Researcher: The target is a bacterial cytochrome c-type biogenesis protein H Ig-like domain-containing protein: MKRVVGVTLLAALAVGGWQAWNWVAGGFRLSGTVLVSNRFQKRLETPNMVMFVTAANTGGVPVAVKKFVNPTFPLDWTMAPEDMILPGRDWDGTLDVRVTVNSHGKVGEVRPGDLLGEHRHPVHSGDRSVDVVIDAEAP

The starting design is a 77-residue minibinder: SEKDKIGYVLSIHRLTELKLFIEEYEDDGDYEEEVEEAREEYEEIAKIANKLYDRLGIDAEYPNYKKYLEKGLKLLQ

Predicted complex (target, then binder):
């Protein structure tokens, strides 16, 4: 009786501990810094700008996104599981990290004049120093 | 199928908008009703997106996002 209950309780604690550890220690993570090329610095001193940092799969489907209102640069950013768009799914594939800055506030919609940047290499969850330079303007 | 890819991409696009709206306004009492509506829609759209993800299999990871988003948004006009 007591041995069976003890084994069941230990198994339940082990599963609960493993899940809590994954929530705290593991899961989706990215971090880096957004910088601005000299060409665009004055334009980004204007108020009412919105910046989006997006991690997308190779087909361009966003996996995680973070919004920054009236960003100041250099801007350090992090992504965690709560930044993932589709709940209940892990992502362990390759990602491209892109930044957009606009005044219209729409994520996923690029209009002429919006400012852009992209990290030069594919990344994976856990990568740090995923730095993006805002160095282009949407045509 | 093409319809499934369009539906999936539209769902992801809408989830992105809803997620950012909720995160921005969830502590703003002036937007309490709008945030509640957005949470309800997010849950509904997430169910649709997960079904389409499962149906698409490998294609869900590698749809041409820009192509199918443009097609989907055009259909909603």
């Amino acid at each position: 009786m007591k041995r069976v209950v003890g084994v069941t309780l230990l198994a339940a604690l082990a599963v609960g501990g493993w899940q809590a550890w994954n929530w705290v220690a593991g899961g989706f993570r990215l971090s880096g810094t957004v910088l601005v090329s000299n060409r665009f610095q004055k334009r980004l001193e204007t108020p009412n700008m919105v910046m989006f940092v997006t991690a997308a799969n190779t087909g361009g489907v966003p996996v995680a996104v973070k919004k920054f209102v009236n960003p100041t640069f250099p801007l350090d950013w992090t992504m965690a599981p709560e930044d993932m768009i589709l709940p209940g799914r892990d992502w362990d594939g390759t990602l491209d990290v892109r930044v957009t800055v606009n005044s219209h506030g729409k994520v996923g919609e690029v209009r002429p004049g919006d400012l852009l940047g992209e990290h030069r290499h594919p990344v994976h969850s856990g990568d740090r120093s995923v730095d993006v330079v805002i160095d282009a303007e949407a045509p | 199928s093409e319809k499934d890819k369009i539906g999936y991409v539209l769902s992801i696009h809408r989830l992105t908008e809803l997620k950012l709206f909720i995160e921005e306004y969830e502590d703003d009492g002036d937007y309490e009703e709008e945030v509640e509506e957005a949470r309800e829609e997010y849950e509904e759209i997430a169910k649709i997106a997960n079904k389409l993800y499962d149906r698409l299999g490998i294609d869900a990871e590698y749809p041409n996002y820009k192509k199918y988003l443009e097609k989907g948004l055009k259909l909603l006009q």

Where do they meet?

Modeller: Mainly at two target loops, one running from Asn57 to Pro62 and the other including Ile85, Leu86 and Arg89, with strand residues Phe52, Val65 and Lys67 also involved. The binder's first helix lies across this site, its second meets the Ile85 loop, and residues 61 to 65 follow the Asn57 loop. All structures and outcomes here are computed predictions, with no binding measurements behind them.

Researcher: Would L15F, in the first helix, be expected to raise or lower binding?

Modeller: Lower it, most likely by a lot. Leu15 only grazes the target's Ile85 and Leu86. Phenylalanine presses against both, but the binder shifts, and its Lys19 and Tyr42 lose hydrogen bonds to the target backbone at Met84 and Ile85. The ring seems too bulky for the original fit.

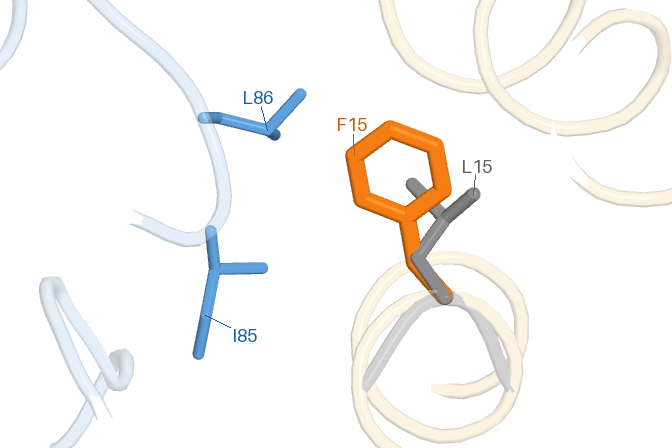
L15F beside target Ile85 and Leu86, with the old binder laid onto the new pose, the old side chain gray, the new one orange and target residues blue. These views use one predicted model apiece and draw its polar contacts as dashes; some don't hold up in repeat predictions, and the text doesn't count them.

Researcher: What is the expected outcome of E17Q, in the same helix?

Modeller: Likely comparable to the running best, still the starting design. Glu17 just brushes target Val107, and glutamine makes no consistent contact, so this charge appears to matter little.

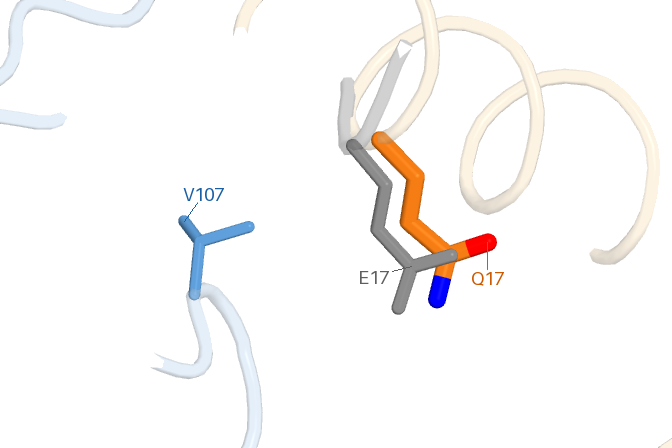
E17Q with target Val107.

Researcher: Does L15P improve, impair or maintain binding?

Modeller: It likely impairs it severely. Leucine's light contact with target Ile85 and Leu86 has no counterpart to inspect, because the variant cannot be placed reliably. Proline lacks the backbone NH needed for helical hydrogen bonding and probably distorts the first helix.

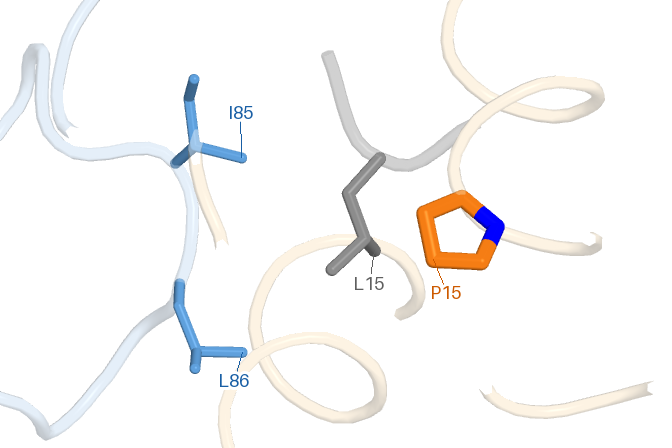
L15P near target Ile85 and Leu86, with the variant laid onto the earlier design's pose.

Researcher: Suppose L15Y were present. Would this be a poorer binder?

Modeller: Yes, a poorer one is predicted. Tyrosine leans on target Ile85 and Leu86 more than leucine does and also reaches Pro87. However, the binder's Tyr42 loses its hold on Ile85 and Pro87, and its Ile12 leaves target Val61. As with phenylalanine, the ring seems to gain contact at its neighbors' expense.

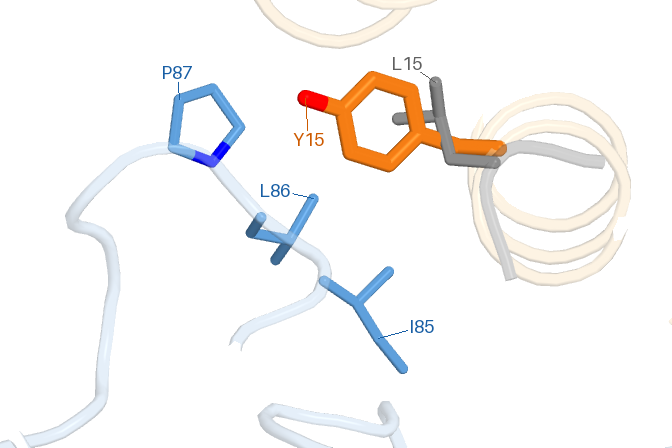
L15Y with target Ile85, Leu86 and Pro87.

Researcher: With I12L, also in the first helix, is binding increased, decreased or unchanged?

Modeller: Decreased, by prediction. Ile12 bridges the target's loops, touching Val61 and Pro62 on one and Leu86 on the other. Leucine keeps only Leu86. It is the same size but branches farther from the backbone, which suggests that shape matters here as well as hydrophobicity.

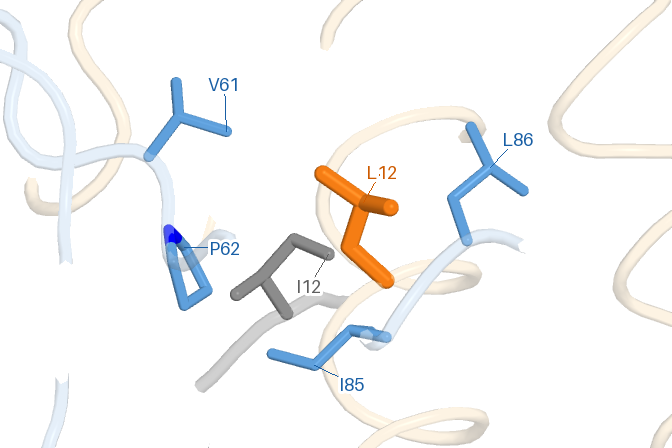
I12L with target Val61, Pro62, Ile85 and Leu86.

Researcher: Imagine changing only K19Y, farther along that helix. How would affinity compare?

Modeller: The predicted affinity is lower. Lys19 hydrogen-bonds to the target backbone at Glu82 and Met84 and lies along Asp83 to Ile85. Tyrosine keeps the Glu82 bond, bonds to Asp83 and touches Val65, but gives up Met84 and Ile85. A flexible, positive side chain probably suits this acidic patch and its backbone carbonyls better.

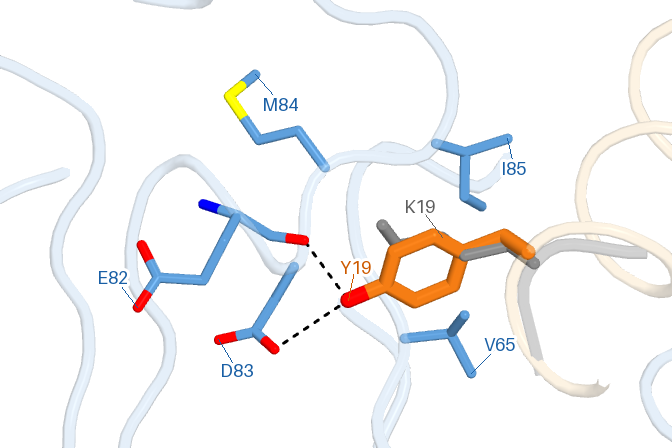
K19Y with target Val65, Glu82, Asp83, Met84 and Ile85.

Researcher: Should L20Y, next door, raise or lower binding?

Modeller: Lower it, most likely. Leu20 nestles against the target's hydrophobic Phe52, Val65 and Val107. Tyrosine hydrogen-bonds to the backbone from Val65 to Lys67 but leaves Phe52, and the binder's Lys19 loses Met84. The new polar contacts apparently don't repay the disturbed fit.

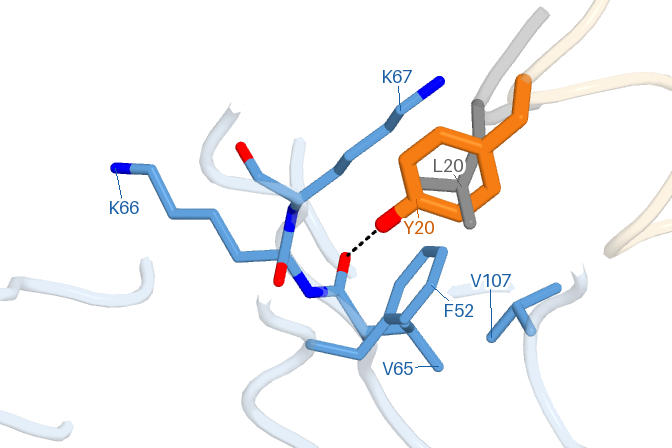
L20Y with target Phe52, Val65, Lys66, Lys67 and Val107.

Researcher: What outcome is expected for N50Q, in the second helix?

Modeller: Likely similar to the running best. Asn50 touches target Leu86 and hydrogen-bonds to Arg89. The longer glutamine loses Leu86 and a backbone bond but still bonds to Arg89, which may be enough.

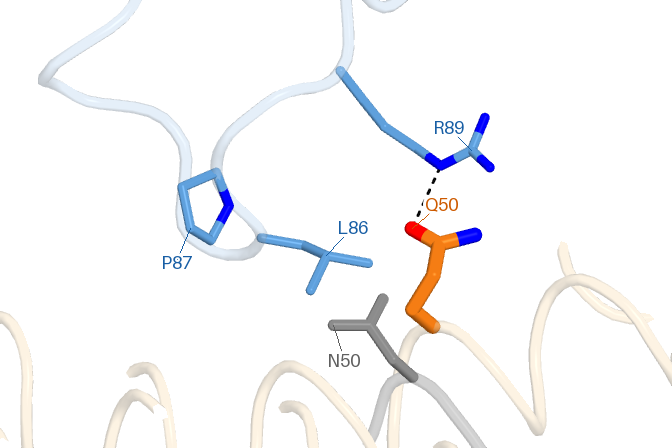
N50Q with target Leu86, Pro87 and Arg89.

Researcher: Would E61V, in the third helix, improve, impair or maintain binding?

Modeller: It likely maintains it. The binder's Glu61 makes a backbone hydrogen bond with target Asn57 and rests against Trp91. Valine keeps the bond and drops Trp91, while binder Tyr65 loses its bond to target Gly59. The glutamate side chain seems dispensable.

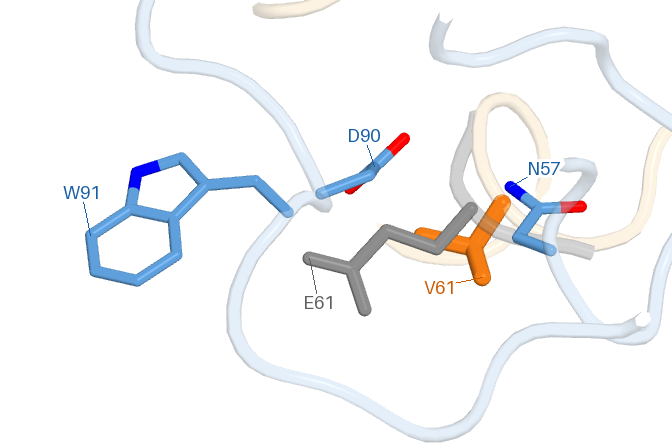
E61V with target Asn57, Asp90 and Trp91.

Researcher: Suppose the binder carried P63A, in the loop after that helix. Would it bind more poorly?

Modeller: No, it is predicted to bind better. Pro63 sits against target Val61, whereas alanine only skims Val61 and Gly59. The gains are nearby: binder Ala60 makes a backbone hydrogen bond with target Asn57, and binder Glu61 pairs its backbone with Gly59. Removing proline's rigid ring may let this stretch settle along the target loop. This variant becomes the running best.

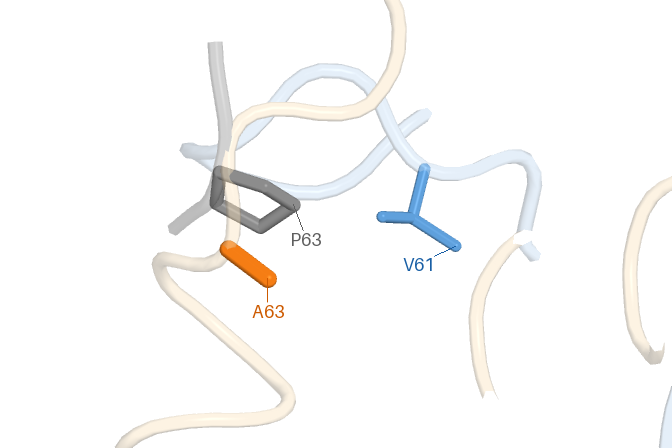
P63A with target Val61.

Researcher: With that edit kept, how would you classify the effect of Y65L, in the fourth helix?

Modeller: Predicted binding is decreased. The binder's Tyr65 bonds backbone to backbone with target Gly59 and covers Gly60, Val61 and Pro62. Leucine retains everything here except Pro62, and some contacts in the first two helices also lapse. A broad ring probably covers this loop better.

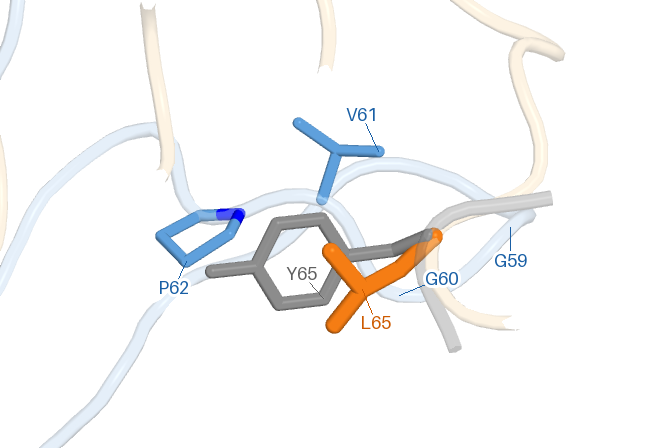
Y65L with target Gly59, Gly60, Val61 and Pro62.

Researcher: How would affinity compare if the running best differed only by A49M, in the second helix?

Modeller: It is expected to be much lower. Alanine and methionine both touch target Leu86, but with methionine the binder moves, losing its Asn50 contact with Leu86 and the backbone bonds gained with P63A. There seems to be little room for a long side chain.

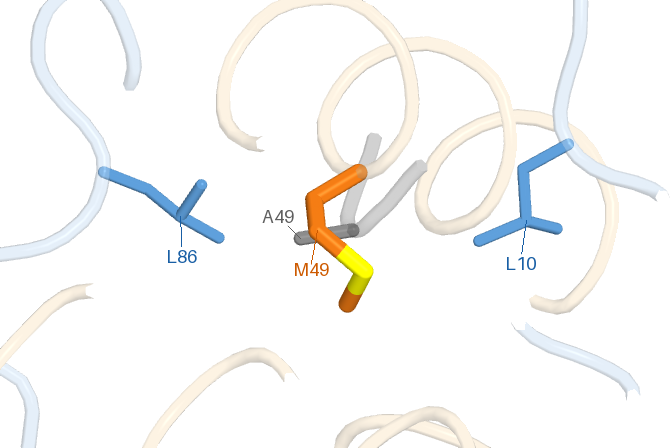
A49M with target Leu10 and Leu86, the old binder laid onto the new pose.

Researcher: Would I12L raise or lower binding now that P63A is present?

Modeller: Lower it, most likely, and sharply. Where isoleucine fits against target Val61, Pro62 and Leu86, leucine makes only glancing contact with Val61, Ile85 and Leu86. Binder Thr16 and Lys19 also come away from Ile85. Both backgrounds point to a preference for isoleucine's shape.

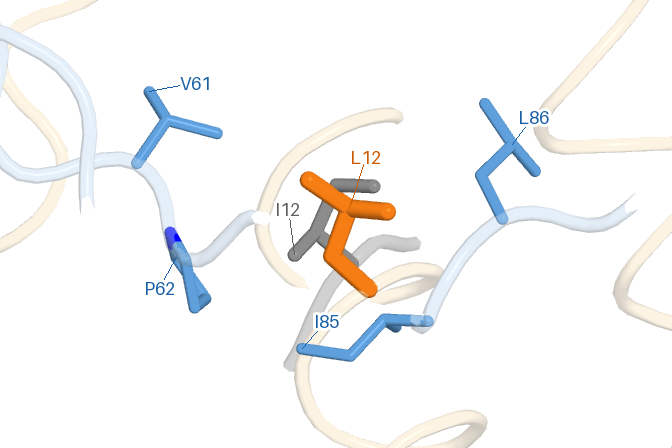
I12L in the P63A background, with target Val61, Pro62, Ile85 and Leu86.

Researcher: What do you expect from Y8F, early in the first helix?

Modeller: Binding is likely comparable to the running best. Tyr8 lightly touches target Val61 and Leu86, and phenylalanine sits more firmly on Val61. The hydroxyl appears to add little, and the edit isn't kept.

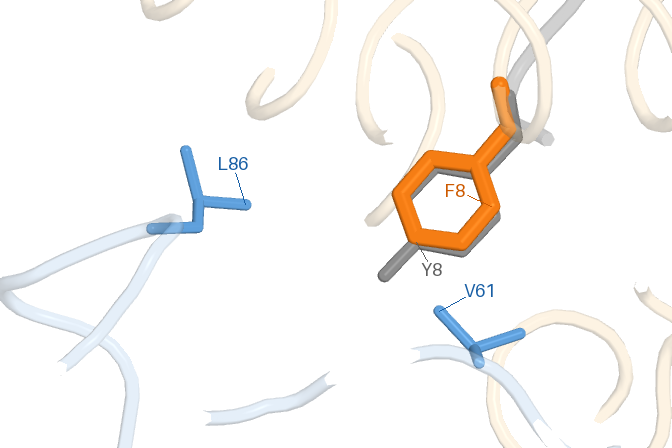
Y8F with target Val61 and Leu86.

Researcher: Is the adjacent edit V9W likely to improve, impair or maintain binding?

Modeller: Likely to impair it greatly. Val9 scarcely reaches target Val61, while tryptophan spreads over Gly60, Val61 and Pro62. Meanwhile binder Ala60 loses its bond to Asn57, Tyr62 leaves Thr58, and Lys19 leaves Ile85. The large ring may crowd a loop that the binder already covers.

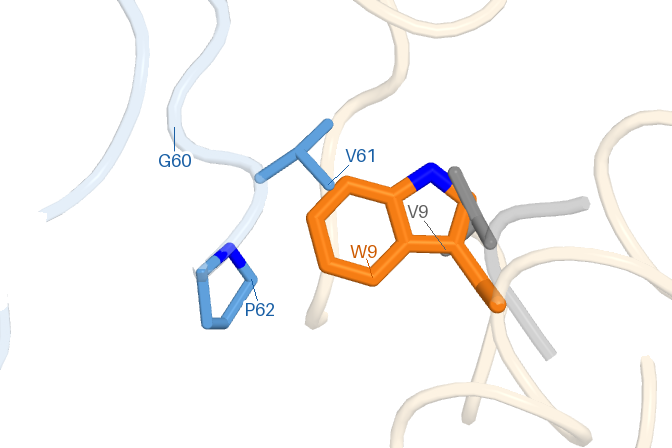
V9W with target Gly60, Val61 and Pro62.

Researcher: Suppose E61N were present, in the third helix. Would the binder be poorer?

Modeller: No, the prediction is a better one. The binder's Glu61 pairs its backbone with target Gly59, and asparagine extends that pairing to Thr58. Binder Tyr53 also gains target Asp90, though Tyr42 loses Pro87. Asparagine may favor a backbone shape that matches the loop. Losing the charge is unlikely to be the whole explanation, since valine makes little difference, albeit in the Pro63 background. This becomes the running best.

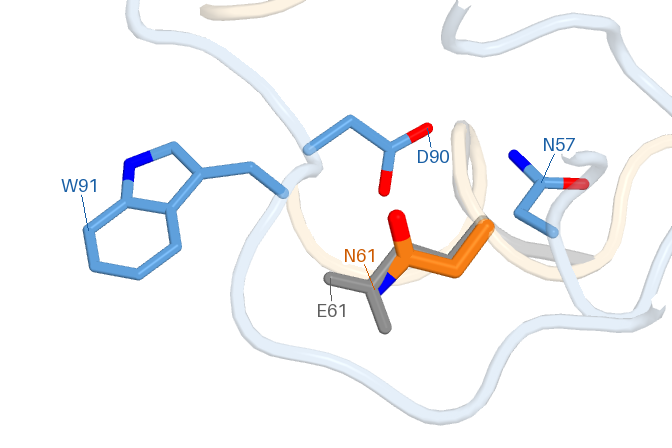
E61N with target Asn57, Asp90 and Trp91.

Researcher: Which design comes out best overall?

Modeller: The E61N/P63A variant, which has a confidently modelled interface and is predicted to bind better than the start: SEKDKIGYVLSIHRLTELKLFIEEYEDDGDYEEEVEEAREEYEEIAKIANKLYDRLGIDANYANYKKYLEKGLKLLQ

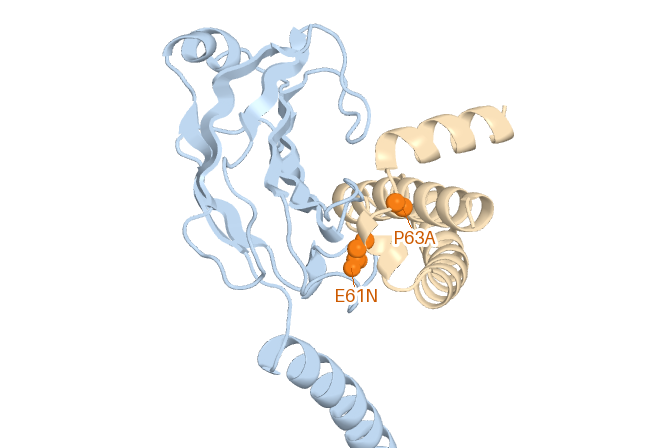
The whole final complex, with the target pale blue, the binder pale orange and the side chains that differ from the start as orange spheres.

Researcher: What does this target want from a binder?

Modeller: The predictions favor closely fitted hydrophobic side chains: isoleucine at binder position 12 between the target loops, leucine at 20 against Phe52, Val65 and Val107, and tyrosine at 65 over Gly60 to Pro62. They favor lysine at 19, reaching the target backbone at Glu82 and Met84, and either amide at 50 beside Arg89. Binder Asp54 and Glu24 form salt bridges with target Arg89 and Lys67, and binder Tyr42 bonds to the Ile85 backbone, though none of these positions is varied.

Along the target's Asn57 to Gly59, they favor backbone hydrogen bonding, with asparagine at binder position 61 and alanine at 63. Positions 8 and 17 tolerate the conservative edits tried. They disfavor proline at 15 and added bulk at 9, 15, 20 or 49, where a larger side chain comes with lost contacts elsewhere in the interface.